Researcher: The target is a DUF424 family protein from a Candidatus Woesearchaeota archaeon.

Target sequence: MISIKFHENVVACCDNELIGKTFEEEKLFLNISKRFYEGELFDEEKVIKVLSEANNLSLVGEKIIGLALKEGFINEEDVIRVQGVPHAQIYICE

Starting minibinder: GIETRVLTVEDLQLLKGKTFEEFAKYLIENFGVKEKSIHLFRDSFEHIMETNVPVRIKKRLHN

Modelled complex:
């Protein structure tokens, strides 16, 4: 299951089991706060629909990142790993 | 077309402890983010500041 929190201008998605955890590797630090990522739980089909309608994304976890890569919403170059945990943050601006 | 700019770990170190207004000024001055686009970062600001992971900013180019 994927947790999705809908903010006004960004959609925050996280593999549910990762919420509340922190990861640190060298100078990288990832804090997966409940405030930013904890929301409604979705299955893959609904997640795909949500991602197709979103412009700005913050994604954490193998499940959500794997899905986003497979469906073409992000590219491998968008992904950073901290202790093996993948994170992608995409903002589209003018 | 789309241009990608990266807010690096080094950029984030310079921004530690800064306000959203100071963060916004940094993006405008150093990344060419339009003032009208700054609001897109409001909800993410705390996450970006409490995390130290590069941020990819994708800009639409008008030709």
């Amino acid at each position: 299951m994927i947790s999705i929190k809908f903010h006004e201008n960004v959609v925050a998605c996280c593999d549910n089991e990762l919420i509340g955890k922190t990861f640190e590797e060298e100078k990288l630090f990832l804090n997966i706060s409940k405030r930013f990522y904890e929301g409604e739980l979705f299955d893959e089909e609904k997640v795909i629909k949500v991602l197709s309608e979103a412009n700005n994304l913050s994604l954490v976890g193998e499940k959500i990142i794997g899905l986003a890569l497979k469906e073409g919403f992000i590219n491998e170059e968008d992904v950073i790993r901290v202790q093996g945990v993948p994170h992608a943050q995409i903002y589209i601006c003018e | 077309g789309i241009e990608t700019r990266v807010l690096t770990v080094e950029d984030l170190q310079l921004l530690k402890g800064k306000t959203f207004e100071e963060f916004a000024k940094y993006l405008i001055e150093n990344f060419g983010v339009k003032e009208k686009s700054i609001h897109l970062f409001r909800d993410s600001f705390e996450h970006i500041m409490e995390t130290n992971v590069p941020v990819r900013i994708k800009k639409r180019l008008h030709n």

What is the site like?

Modeller: The binder's second strand pairs with target strand Q89 to C93, near acidic D78. Its third helix lies against target N9, R35, F36 and Y91, and the loop between them meets F29 to N31. All structures and outcomes here are computed, not measured.

Researcher: Call the best design so far the parent. Is binding preserved with binder replacements S37D+V55I?

Modeller: Preserved and improved, as predicted, so this becomes the parent. Binder D37 still touches target C93 and hydrogen-bonds to E94's backbone, while the larger I55 still rests on Q89 and Y91. These unchanged contacts don't explain the gain.

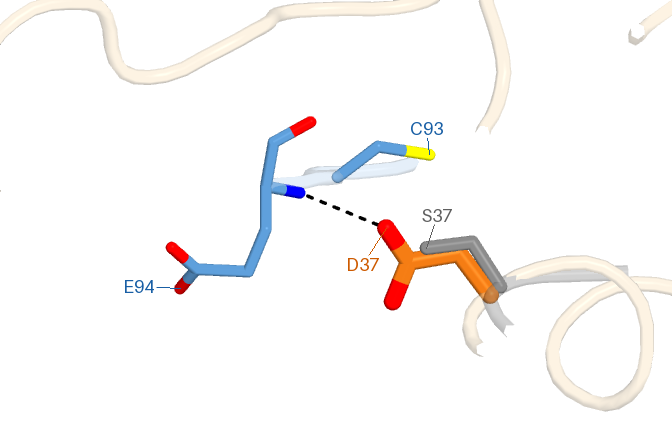
S37D beside target C93 and E94, with the old side chain gray, the new orange and target residues blue. In every panel, a dashed line is a polar contact in that particular model; the text goes by what most predictions agree on, which may be fewer bonds.

Researcher: I need a candidate at least as good as the parent. Does F41L+D43E+V53F+R56Q clear that bar?

Modeller: No, it is predicted to fall far short. In the binder's helix, L41 loses target C93, and on its strand, Q56 gives up the salt bridge to D78. E43 adds contact with target N9, and F53 reaches L28 and V82, so extra contacts need not mean a better fit.

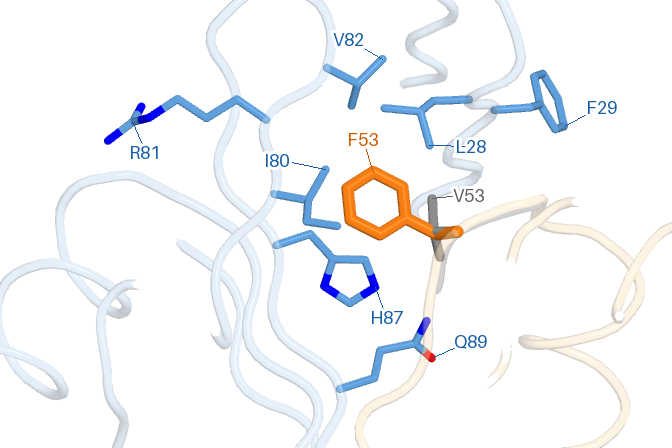
V53F among target L28, I80, V82 and H87.

Researcher: Is V9E+H47N+K58Y+K59Y an improvement or a regression?

Modeller: Neither; it is modelled on par, and the parent stays. Binder N47 loses target Y37, while Y58 trades the D78 salt bridge for a hydrogen bond and adds I92. E9 gains target L28 and Y59 settles against C93, so gains may offset losses.

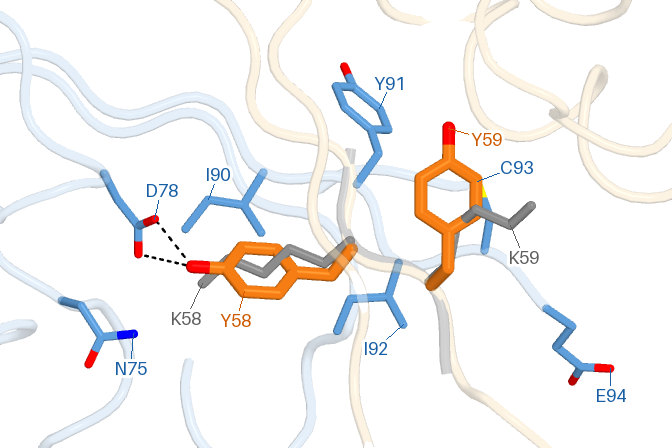
K58Y+K59Y near target D78, I90, I92 and C93.

Researcher: Does binding survive R56L+K59H?

Modeller: Yes, predicted binding is essentially preserved, and the parent stays. Binder L56 gives up target E77 and the D78 salt bridge, but lies against I90 and keeps the strand pairing. Nonpolar contact apparently can substitute for charge here. Position 59 only grazes the target either way.

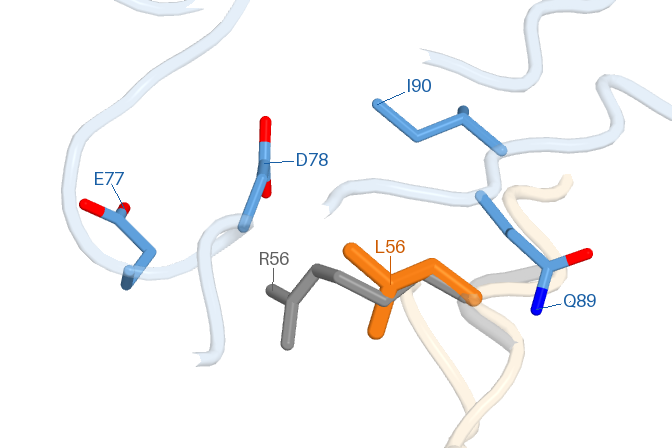
R56L near target E77, D78 and I90.

Researcher: Does K25R+T51N+R56L+K59H measure up to the parent?

Modeller: Yes, it is predicted to surpass it, and becomes the parent. Binder loop residue N51 touches target L30 and hydrogen-bonds to N31's backbone, where threonine only leaned on N31. R25 makes no lasting contact. Since R56L+K59H alone is neutral, N51 is the likeliest contributor, though it isn't separated from R25.

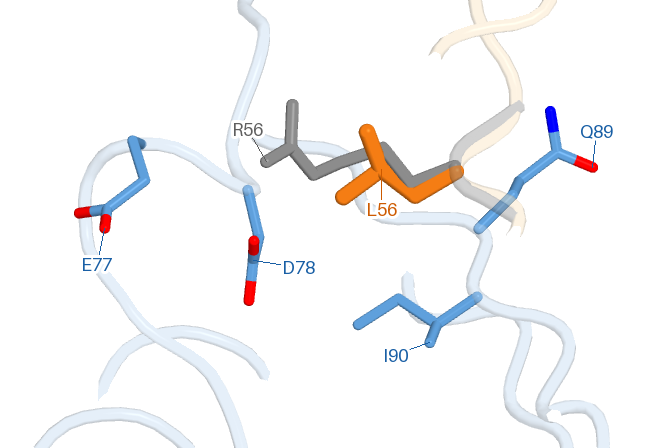
R56L with target D78, Q89 and I90.

Researcher: Which way does H47F+N51V+N52V+K58Y move binding?

Modeller: Toward a large predicted regression. The binder's loop valines cannot make the asparagines' side-chain hydrogen bonds to the backbone of target N31 and K27. Y58 drops the D78 salt bridge, and F47 adds Q89. Since Y58 was tolerated earlier, the loop is a plausible culprit.

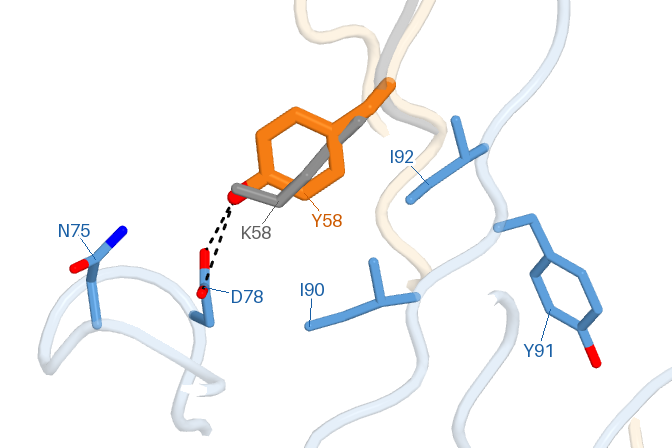
K58Y beside target D78, I90 and I92.

Researcher: Is binding preserved with L56I+K58F?

Modeller: No, it's greatly reduced in the prediction. The strands still pair, but binder I56 loses target I90, and F58 offers D78 neither charge nor a hydrogen bond. Leaving that carboxylate without a polar partner may be costly.

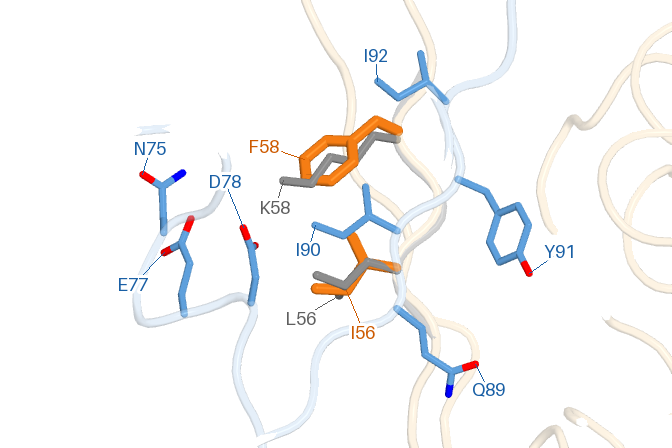
L56I+K58F facing target D78, I90 and I92.

Researcher: Does K34L+D37L+H39L+N51H clear the bar?

Modeller: No, it is expected to fall far short. Binder L37 loses the hydrogen bond to target E94's backbone, and the strand bond between binder R60 and target C93 goes too. L34 leaves the target, L39 keeps its backbone bond to N9, and H51 adds one to H87. Three new leucines may suit this polar rim poorly.

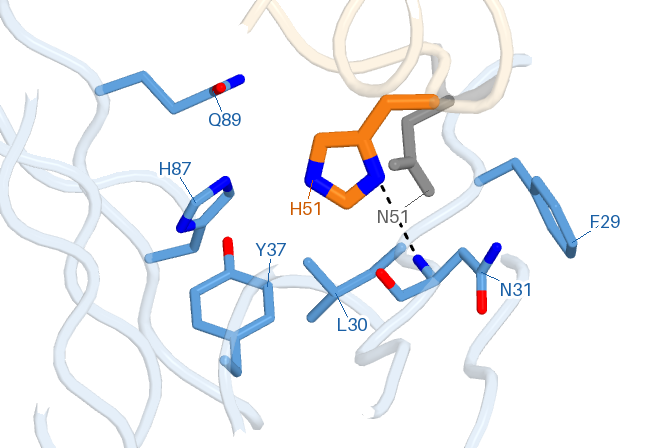
N51H near target L30, N31 and H87.

Researcher: Is Q13E+A24G+F31K+R60Q a step forward or back?

Modeller: A predicted improvement, and the new parent. Binder Q60 loses target I92 but keeps its backbone bond to C93, while neighboring I57 gains C93 and H59 bonds to E94's backbone. E13 only brushes target K27, and G24 and K31 lie off the interface. The strand's end may sit better, but no single replacement can be credited.

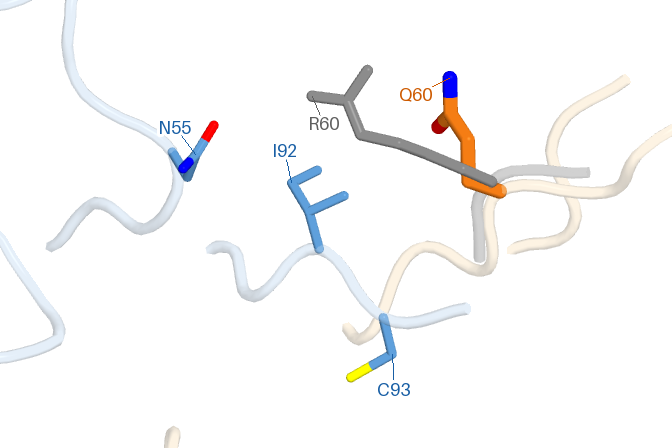
R60Q near target I92 and C93.

Researcher: Does binding hold with K36Y+E46I?

Modeller: Yes, it is essentially preserved in the model, and the parent stays. Binder Y36 swaps a salt bridge with target E94 for a hydrogen bond, and I46 loses R35 altogether. Both of these helix salt bridges look dispensable.

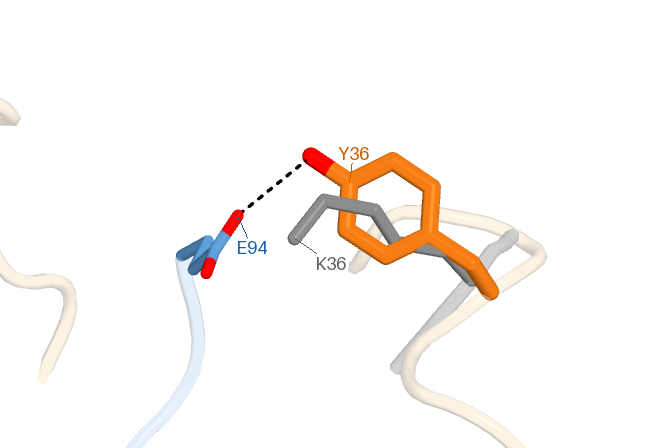
K36Y beside target E94.

Researcher: Is E13D+K34I+L40A+E46L at least as good as the parent?

Modeller: No, predicted binding falls far below it. Binder A40 keeps only a backbone bond to target N9, where leucine nestled against it, and neighboring F41 shifts off Y91. D13, I34 and L46 make little or no contact. Losing the bridge to R35 was tolerated before, so the smaller residue 40 may be unseating the helix.

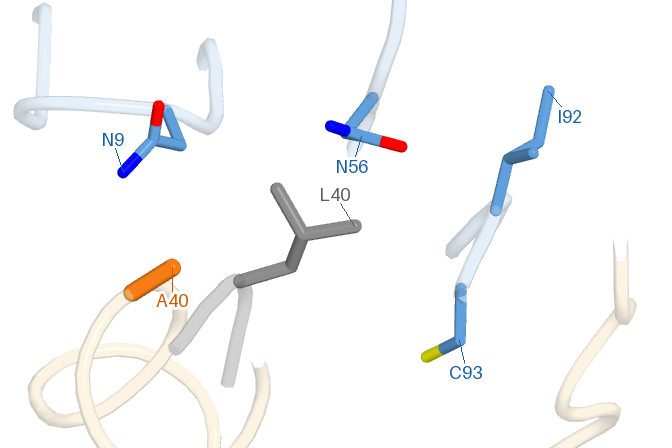
L40A near target N9 and C93.

Researcher: Is F41L+S44V an improvement or a regression?

Modeller: A predicted regression. Binder L41 again loses target C93. V44 adds nonpolar contact with V10 and Y91 but cannot make serine's hydrogen bond to Y91. This patch seems to prefer an aromatic ring beside a small hydroxyl.

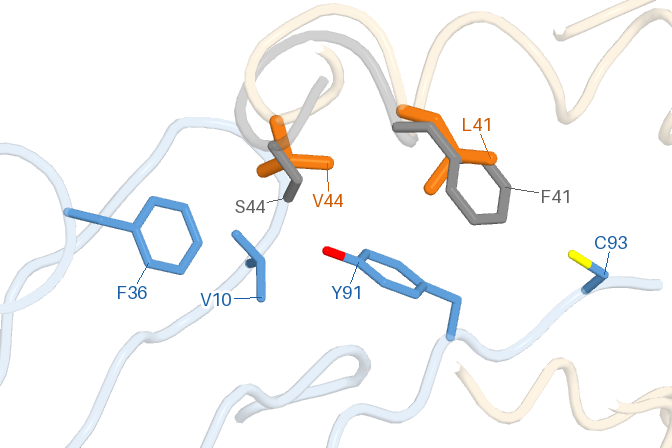
F41L+S44V against target V10, F36, Y91 and C93.

Researcher: Is binding preserved with F41H+D43K+P54L+L56Y?

Modeller: No, it's predicted to be greatly reduced, with no reliable placement of the binder, so the new contacts can't be read. In the parent, these residues hold target Y91, the H7 to N9 loop, I80 and I90, so several supports change at once.

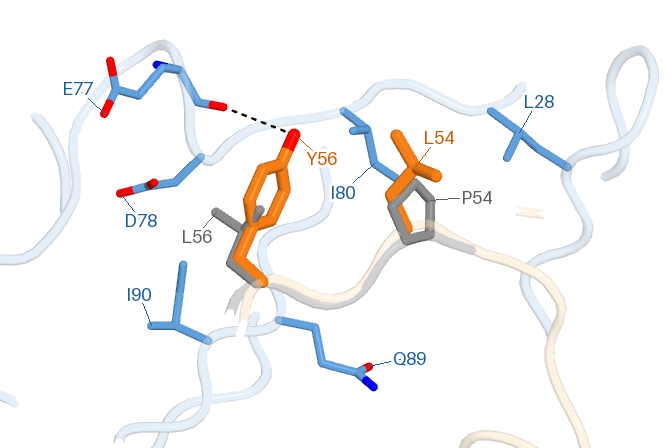
P54L+L56Y with target D78, I80 and I90.

Researcher: Does E13G+K34R+N51D+I55V meet the parent's standard?

Modeller: No, it falls short in the prediction. Binder D51 and V55 keep their predecessors' contacts, R34 still just grazes target E94, and G13 drifts from K27. Binder H59 loses its bond to E94, but the contacts otherwise explain little.

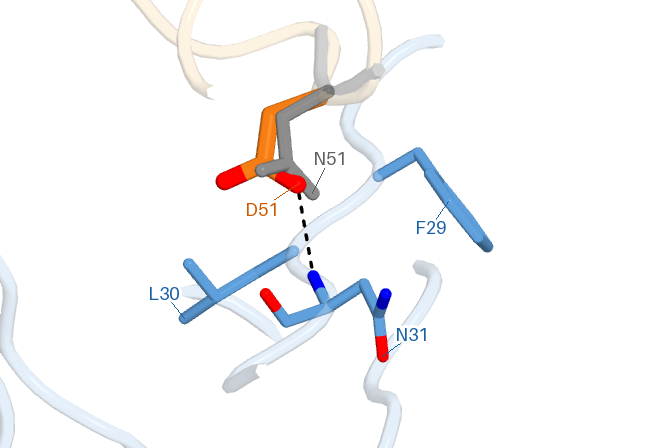
N51D beside target L30 and N31.

Researcher: Is N51T+L56R+K58R+Q60R a gain or a loss?

Modeller: A predicted loss. Binder R56 forms salt bridges with target E77 and D78 but leaves I90. R58 keeps the D78 bridge, and R60 takes over its contact with I92. T51 loses the bond to N31's backbone, which added positive charge apparently doesn't make up for.

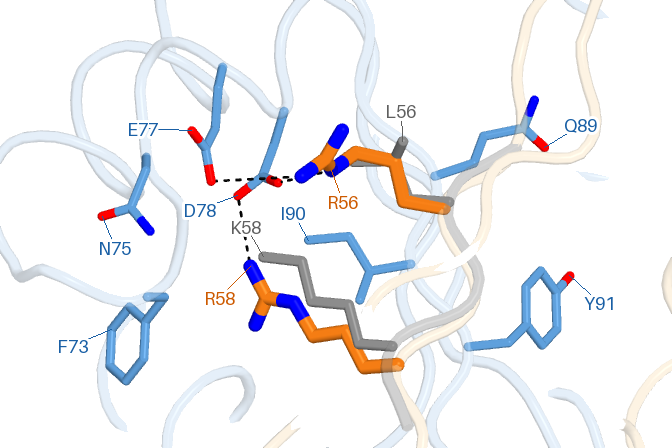
L56R+K58R near target E77, D78 and I90.

Researcher: Does binding survive D43N+H47V+N51L+V53Q?

Modeller: No, the model has it greatly reduced. Binder N43 loses the hydrogen bonds to the backbone of target E8 and N9, V47 loses Y37, and L51 loses the bond to N31. Q53 bonds to F29 and H87 but leaves nonpolar I80. Helix and loop both seem to loosen.

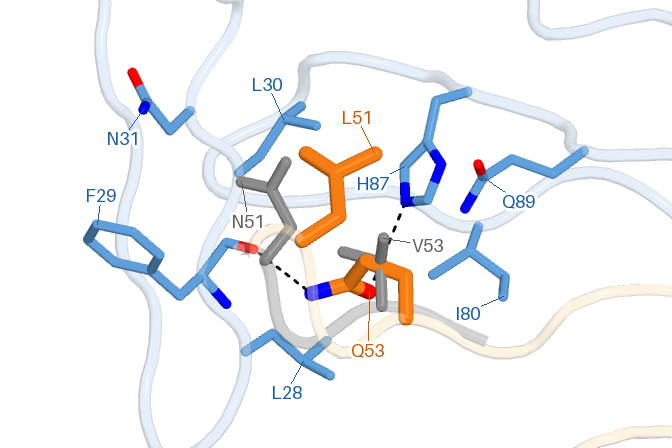
N51L+V53Q near target F29, N31, I80 and H87.

Researcher: Which design is best overall?

Modeller: The one carrying S37D+V55I, then K25R+T51N+R56L+K59H, then Q13E+A24G+F31K+R60Q. It is predicted to bind far better than the start, with a confidently modelled interface.

Final sequence: GIETRVLTVEDLELLKGKTFEEFGRYLIENKGVKEKDIHLFRDSFEHIMENNVPILIKHQLHN

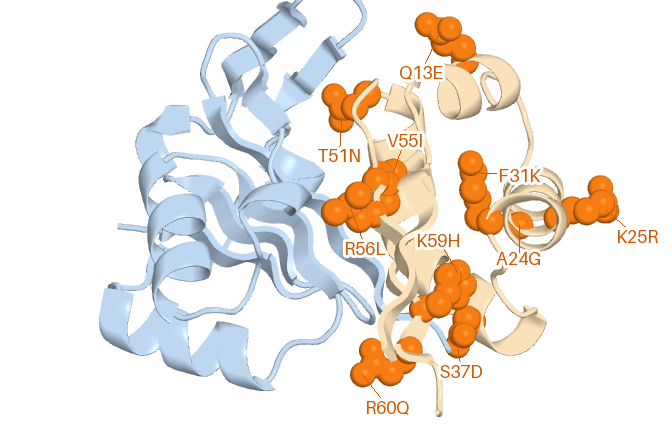
The final complex, target pale blue and binder pale orange, with changed side chains as orange spheres.

Researcher: What does this target want from a binder?

Modeller: The predictions favor a strand whose positions 56, 58 and 60 pair with target Q89 to C93, with leucine at 56 against I90 and lysine at 58 serving D78. In the binder's loop, they favor asparagines at 51 and 52 bonding to target backbone, and compact, nonpolar V53 against I80. In its helix, they favor L40 against target N9, aromatic F41 across Y91 and C93, D43 bonding to the backbone of E8 and N9, and S44's hydroxyl on Y91.

The salt bridges from binder positions 36, 46 and 56 look optional. The predictions discourage shrinking 40 or 41, leaving target D78 without a polar partner, and trading hydrogen-bonding side chains at 37, 44, 51 or 52 for nonpolar ones. These lessons are inferences, since every candidate combines several replacements.